# Editing a minibinder against a Gimesia cupin protein

The starting design is a 65-residue, three-helix minibinder that lies across strands and loops of its target, a cupin domain-containing protein from Gimesia. All structures and changes in binding described here come from computation, not measurement.

Target sequence: MDHITRPQEQDEYYFEEGCYILEMSSPDVDPEVSLARARVEPGKRTRFHRLKGTFERYIMLSGTGLVEVGDYEPTEVYPGDVVRIPPDTDQRITNIGEDDLVFLVVCNPHFLRSCYTDSEDLRTSGS

Starting design: MSEFEKMIERIAEMHKKMTLEQLEELGKIMAEVVEIYEKKGNPSELAFQIWKKIEEEIERKKAQQ

A model of the two together, with the target as the first chain:
Amino acid sequence: MDHITRPQEQDEYYFEEGCYILEMSSPDVDPEVSLARARVEPGKRTRFHRLKGTFERYIMLSGTGLVEVGDYEPTEVYPGDVVRIPPDTDQRITNIGEDDLVFLVVCNPHFLRSCYTDSEDLRTSGS
Amino acid sequence: MSEFEKMIERIAEMHKKMTLEQLEELGKIMAEVVEIYEKKGNPSELAFQIWKKIEEEIERKKAQQ
């Protein structure tokens, strides 16, 4: 069905930035916007990264996170919060709670791995 | 109790449900966050208070072993 995507839990995969991803769109069908579910286990964190030319939003669904965006101070986020991340801006999120941290990731245009850059090496101690 | 303190206490209650292994890993992560922002001259009170609560819960769980 072209107008309905039904993600299957067994298609979830671990992504190098440090989270589990369930894709909910594809660039062939949805070139202008991508949607995925991200899941970070308790006590875990994504790596710092940035997306070339791509706006990103996290829509927090469950759990408690600490998000770091660009030069802003680290900020706690709760279910219902929306994190806006401009293009080419370093970002990462830490699960600071006891449950899985689950959020939707919305990118415009569609996320492409060719636009992804790992930027964790900017940390003083390899954090 | 201030709103900030109430928020920190809510987060700390979540830590009581975590395993020692999860807390030790999170403690290392939060220590890194605290240190990075201190070195930049923009210390994060939020990160510091979260880190303190994690370390307190780690010590509490170790005392119960």
């Amino acid at each position: 069905m072209d107008h309905i995507t039904r993600p299957q839990e067994q298609d979830e995969y671990y992504f190098e930035e440090g989270c589990y991803i369930l894709e909910m769109s594809s660039p062939d069908v949805d070139p202008e916007v991508s949607l995925a579910r991200a899941r970070v286990e308790p006590g875990k964190r994504t790596r710092f990264h940035r997306l070339k030319g791509t706006f990103e939003r996290y829509i927090m669904l469950s759990g408690t996170g600490l998000v770091e965006v660009g030069d802003y101070e680290p900020t706690e986020v709760y279910p219902g919060d929306v994190v806006r991340i401009p293009p080419d801006t370093d970002q990462r999120i830490t699960n600071i709670g006891e449950d899985d941290l689950v959020f939707l990731v919305v990118c415009n245009p569609h996320f492409l791995r060719s636009c992804y850059t790992d930027s964790e090496d900017l940390r003083t101690s390899g954090s | 109790m201030s709103e900030f303190e109430k928020m920190i206490e809510r987060i700390a209650e979540m830590h009581k449900k975590m395993t020692l292994e999860q807390l030790e890993e999170l403690g290392k992560i939060m220590a890194e966050v605290v240190e990075i922002y201190e070195k930049k001259g923009n210390p994060s009170e939020l990160a510091f208070q979260i880190w303190k609560k994690i370390e307190e819960e780690i010590e509490r769980k170790k005392a119960q072993q």

Helix 1 sets M14 against target T64, G97 and E98. Helix 2 rests L26 on target G43 and I96 and M30 on target L66, while its E25 and E32 form salt bridges with target K44 and R45. Helix 3 lays L46 over target L66, T75 and E76. Each mutant is made from, and compared with, the template: the best design so far.

1. M30H, in helix 2, sends computed binding down. The methionine lies against L66 on a target strand, whereas the histidine mutant cannot be placed reliably on the target. A rigid, polar ring is probably a poor substitute for a flexible nonpolar chain beside leucine.

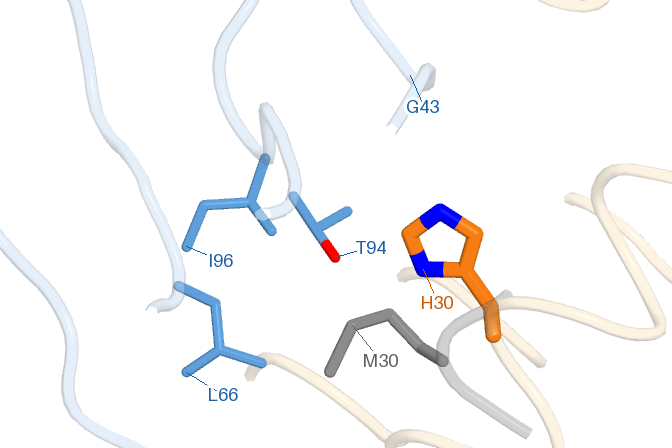
M30H near target G43, L66, T94 and I96, with the old side chain gray, the new one orange and target residues blue. Each close-up shows one of several predicted models, with close polar atoms joined by dashes; the text goes by what most predictions agree on, which may be fewer bonds.

2. With M30A, computed binding goes down as well. No dependable arrangement of the complex emerges, but alanine's single methyl group is presumably too short to reach target L66 as methionine does.

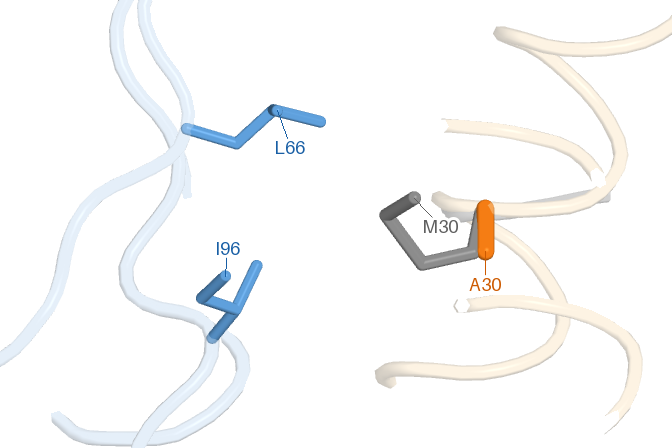
M30A beside target L66 and I96.

3. L26V, one turn earlier in helix 2, lowers computed binding. Leucine spans two target loops at G43 and I96. The mutant's placement is uncertain; valine, although also nonpolar, may be too short to span them, and it favors helices less.

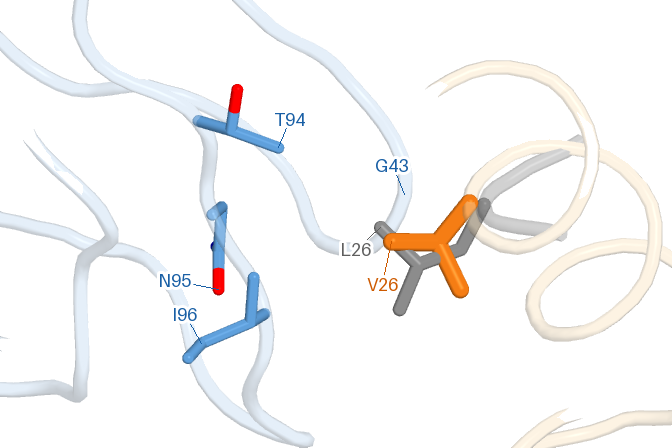
L26V with target G43, T94, N95 and I96.

4. For L26Y, computed binding again goes down, and the mutant has no trustworthy docked position. Since both a smaller and a larger residue fare worse, the space by target G43 and I96 seems to select for leucine's shape.

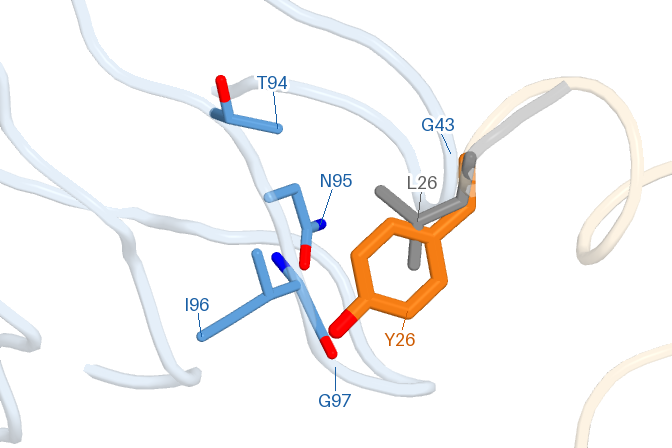
L26Y laid onto the template's pose, near target G43, T94, N95, I96 and G97.

5. I50K, in helix 3, leaves computed binding about level. Isoleucine only grazes target I96, while lysine hydrogen-bonds to that residue's backbone. The binder shifts: its H15 and L26 gain contact with target E98, but its M7 leaves target E76 and its M14 leaves target T64 and G97. Gains and losses appear to cancel, and the starting design remains the template.

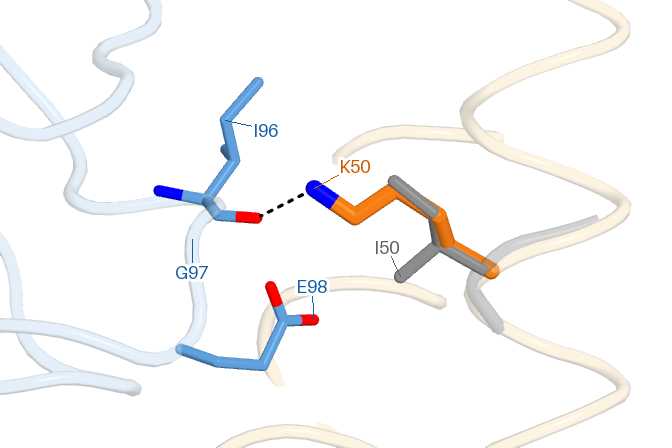
I50K near target I96, G97 and E98, with the old binder laid onto the new pose.

6. M14K, in helix 1, sends computed binding sharply up. Lysine touches the same target residues as methionine, T64, G97 and E98, so the contacts alone do not explain the gain. A long chain with a polar tip may better suit these polar, acidic loops. M14K enters the template.

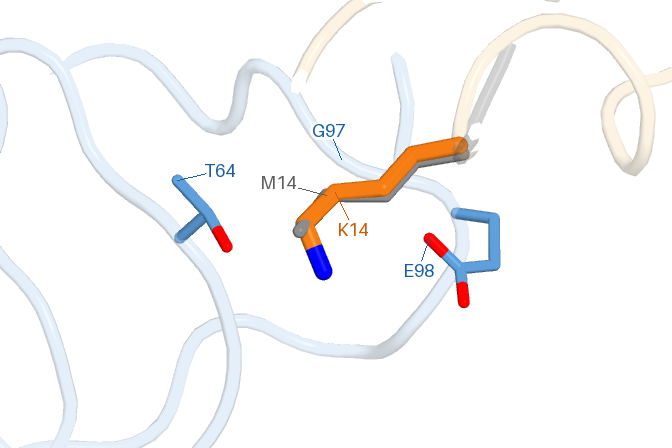
M14K against target T64, G97 and E98.

7. With M30T, computed binding falls steeply. The template's methionine meets target L66, but the mutant's fit cannot be modelled with confidence. Short, polar and branched near the backbone, threonine probably covers that leucine poorly and may also weaken helix 2.

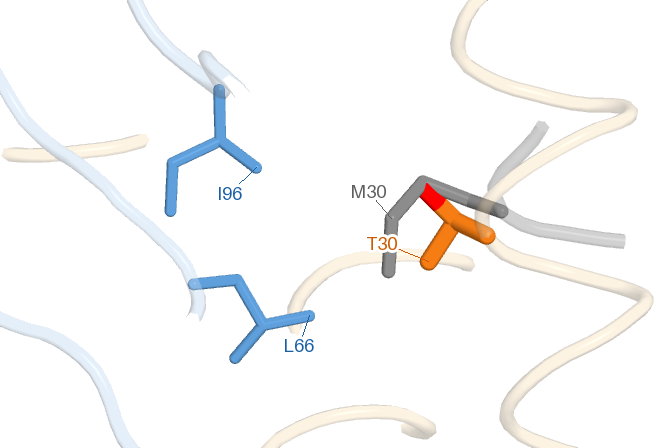
M30T beside target L66 and I96.

8. E25T, in helix 2, brings computed binding down. Glutamate forms a salt bridge with target K44, whereas the neutral, shorter threonine merely brushes target G43. Loss of the charge pair is the likely cost.

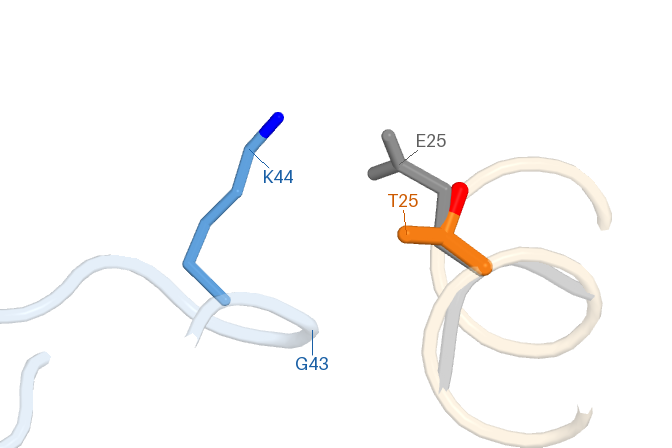
E25T with target G43 and K44.

9. When V33E is made in helix 2, computed binding drops. Valine makes only light contact with the target. Glutamate forms salt bridges with target R45 and R92, but also sits near the negative target E68. Meanwhile binder E32 loses its bridge to target R92, and binder Y37 its packing against target E68. Repulsion and disturbed neighbors plausibly outweigh the new pairs.

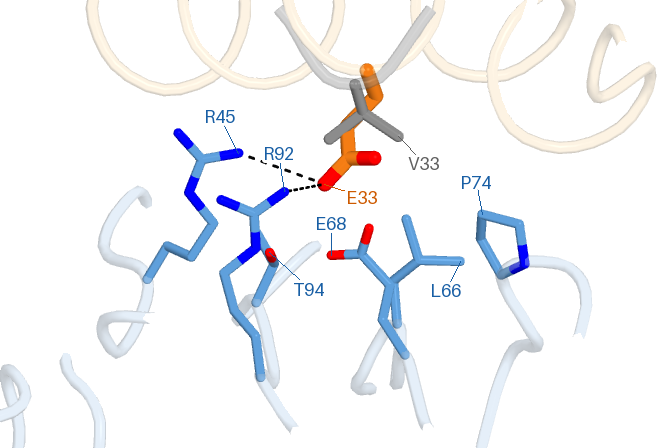
V33E among target R45, L66, E68, P74 and R92.

10. M7F, in helix 1, takes computed binding down. Methionine contacts target E76, and the ring additionally reaches target T64 and Y78. Binder I11 gains contact with target T64 and binder H15 bonds to the backbone of target I96, but binder K14 loses its hold on T64. That loss may matter, though the cause is unclear; broader contact need not mean a better fit.

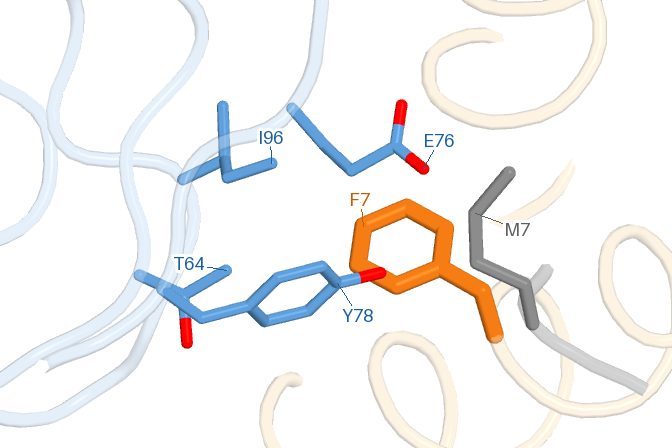
M7F with target T64, E76, Y78 and I96.

11. With H15R, also in helix 1, computed binding goes far down. Histidine only skims target I96 in the template, and the mutant has no reliable placement, so contacts say little about so large a drop. The long, charged arginine may be hard to accommodate there.

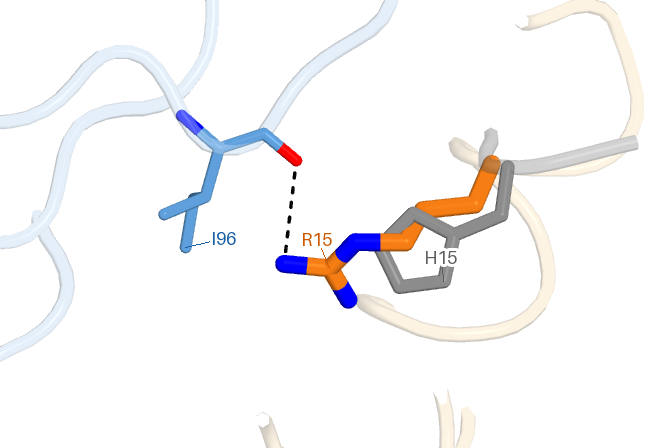
H15R beside target I96.

12. S44I, in the loop between helices 2 and 3, lowers computed binding greatly. Serine sits against target P74; how the mutant sits is unresolved. A bulky, branched residue could crowd the proline or distort the binder's turn.

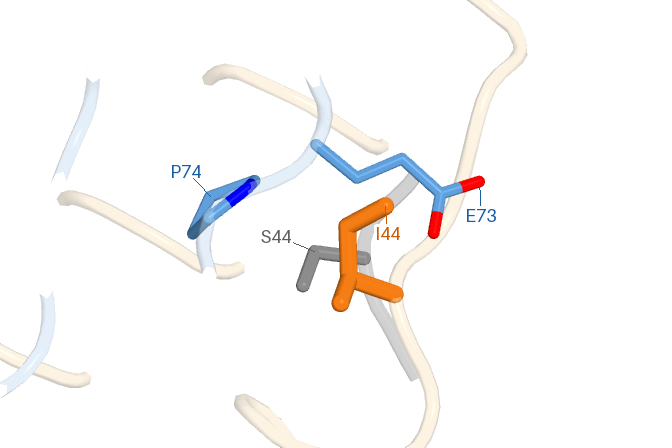
S44I near target E73 and P74.

13. With I36E, in helix 2, computed binding goes up by a wide margin. Glutamate keeps isoleucine's contact with target T124 and adds a salt bridge to target R92, despite lying near target E68 and E120. Binder E32 loses its own bridge to that arginine but also escapes the like charge of target E120, and binder Y37 loses packing against target E68. Position 36 may offer a better approach to the arginine than position 33 does. I36E joins M14K in the template.

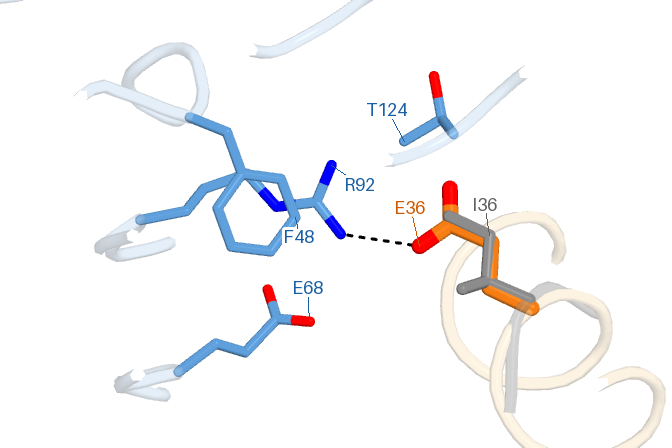
I36E among target F48, E68, R92 and T124.

14. M30L leaves computed binding essentially unchanged. Methionine's firm contact with target L66 gives way to light touches on target L66, T94 and I96. Set beside histidine, alanine and threonine, this suggests that the position needs a sizeable aliphatic chain, which either residue supplies. The template keeps M30.

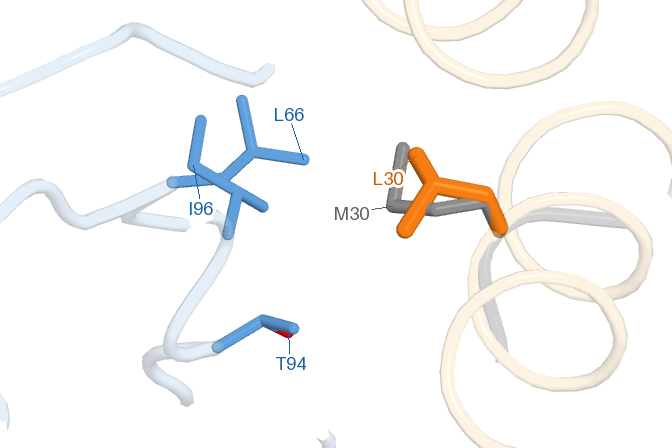
M30L with target L66, T94 and I96.

15. After N42A, in the loop following helix 2, computed binding holds about steady. Asparagine scarcely reaches target E73, and alanine makes no lasting contact, so this side chain seems to contribute little. The edit is not kept.

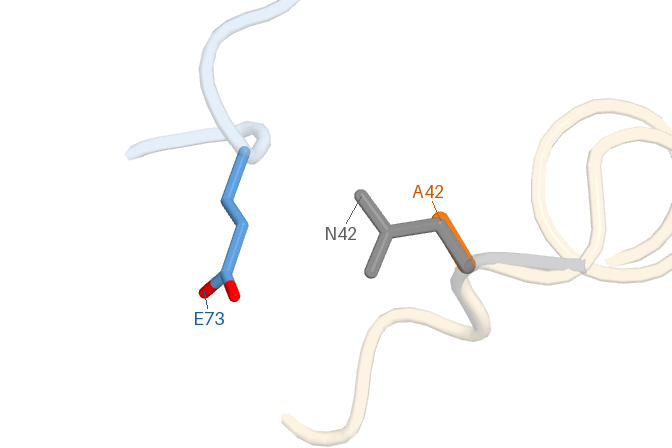
N42A near target E73.

16. I29N, in helix 2, moves computed binding up. Isoleucine rests on target K44 and R45. Asparagine stays against R45 and hydrogen-bonds to the backbone of target G43, while its own backbone bonds to R45. Binder M18 and V33 also gain contact with target G97 and E68, respectively. The amide probably helps by satisfying a backbone group that a hydrocarbon cannot. I29N is carried into the template.

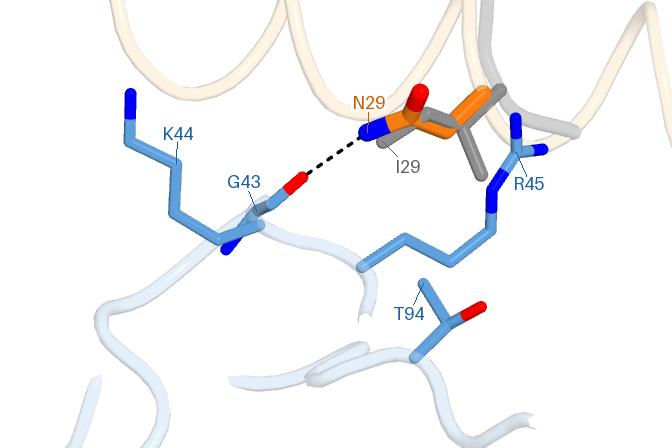
I29N with target G43, K44, R45 and T94.

17. With K14Q, computed binding stays much the same. Like lysine, glutamine lies against target G97 and E98, and it hydrogen-bonds to target T64 and the E98 backbone. Binder H15 gains a bond to the backbone of target I96. Because a neutral residue does as well, length and polarity appear sufficient here without positive charge. The template retains K14.

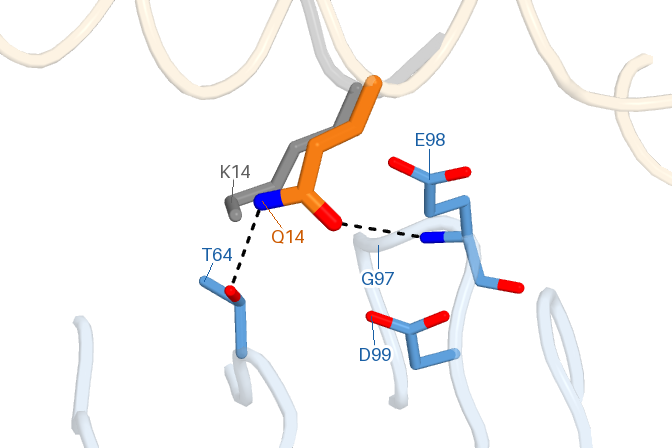
K14Q with target T64, G97, E98 and D99.

The best design carries M14K, I29N and I36E, and its computed binding is far above that of the start, with a confidently predicted interface.

Final design: MSEFEKMIERIAEKHKKMTLEQLEELGKNMAEVVEEYEKKGNPSELAFQIWKKIEEEIERKKAQQ

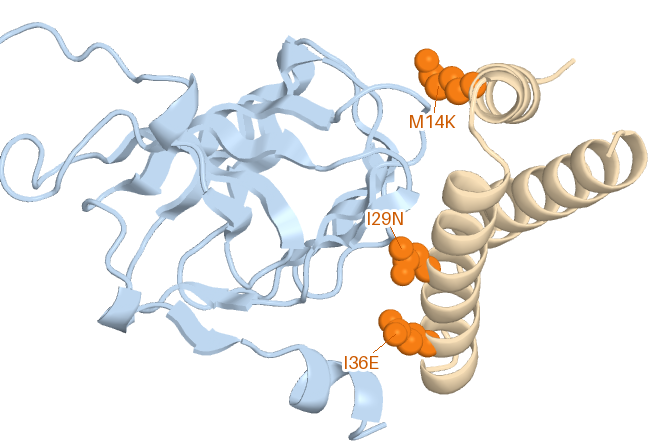
The final complex, with the target pale blue, the binder pale orange and the side chains changed by M14K, I29N and I36E as orange spheres.

Against this target, the predictions favor a nonpolar center bordered by well-placed polar groups. At the center, binder position 26 does best as leucine against target G43 and I96, and position 30 as methionine or leucine by target L66. Binder Y37, on target E68 and P74, and binder L46, on target L66, T75 and E76, extend the interface, although neither is varied here.

Around that center, the models prefer a long polar residue, lysine or glutamine, at binder position 14 by target T64 and E98, and asparagine at 29 by the backbone of target G43. They favor glutamates at 25 and 36 to pair with target K44 and R92, alongside the bridge from binder E32 to target R45.

The predictions disfavor small or polar residues at binder position 30, valine or tyrosine at 26, and the bulkier replacements tried at 7, 15 and 44. They also disfavor glutamate at 33, where new salt bridges come with a nearby like charge and the loss of neighboring contacts.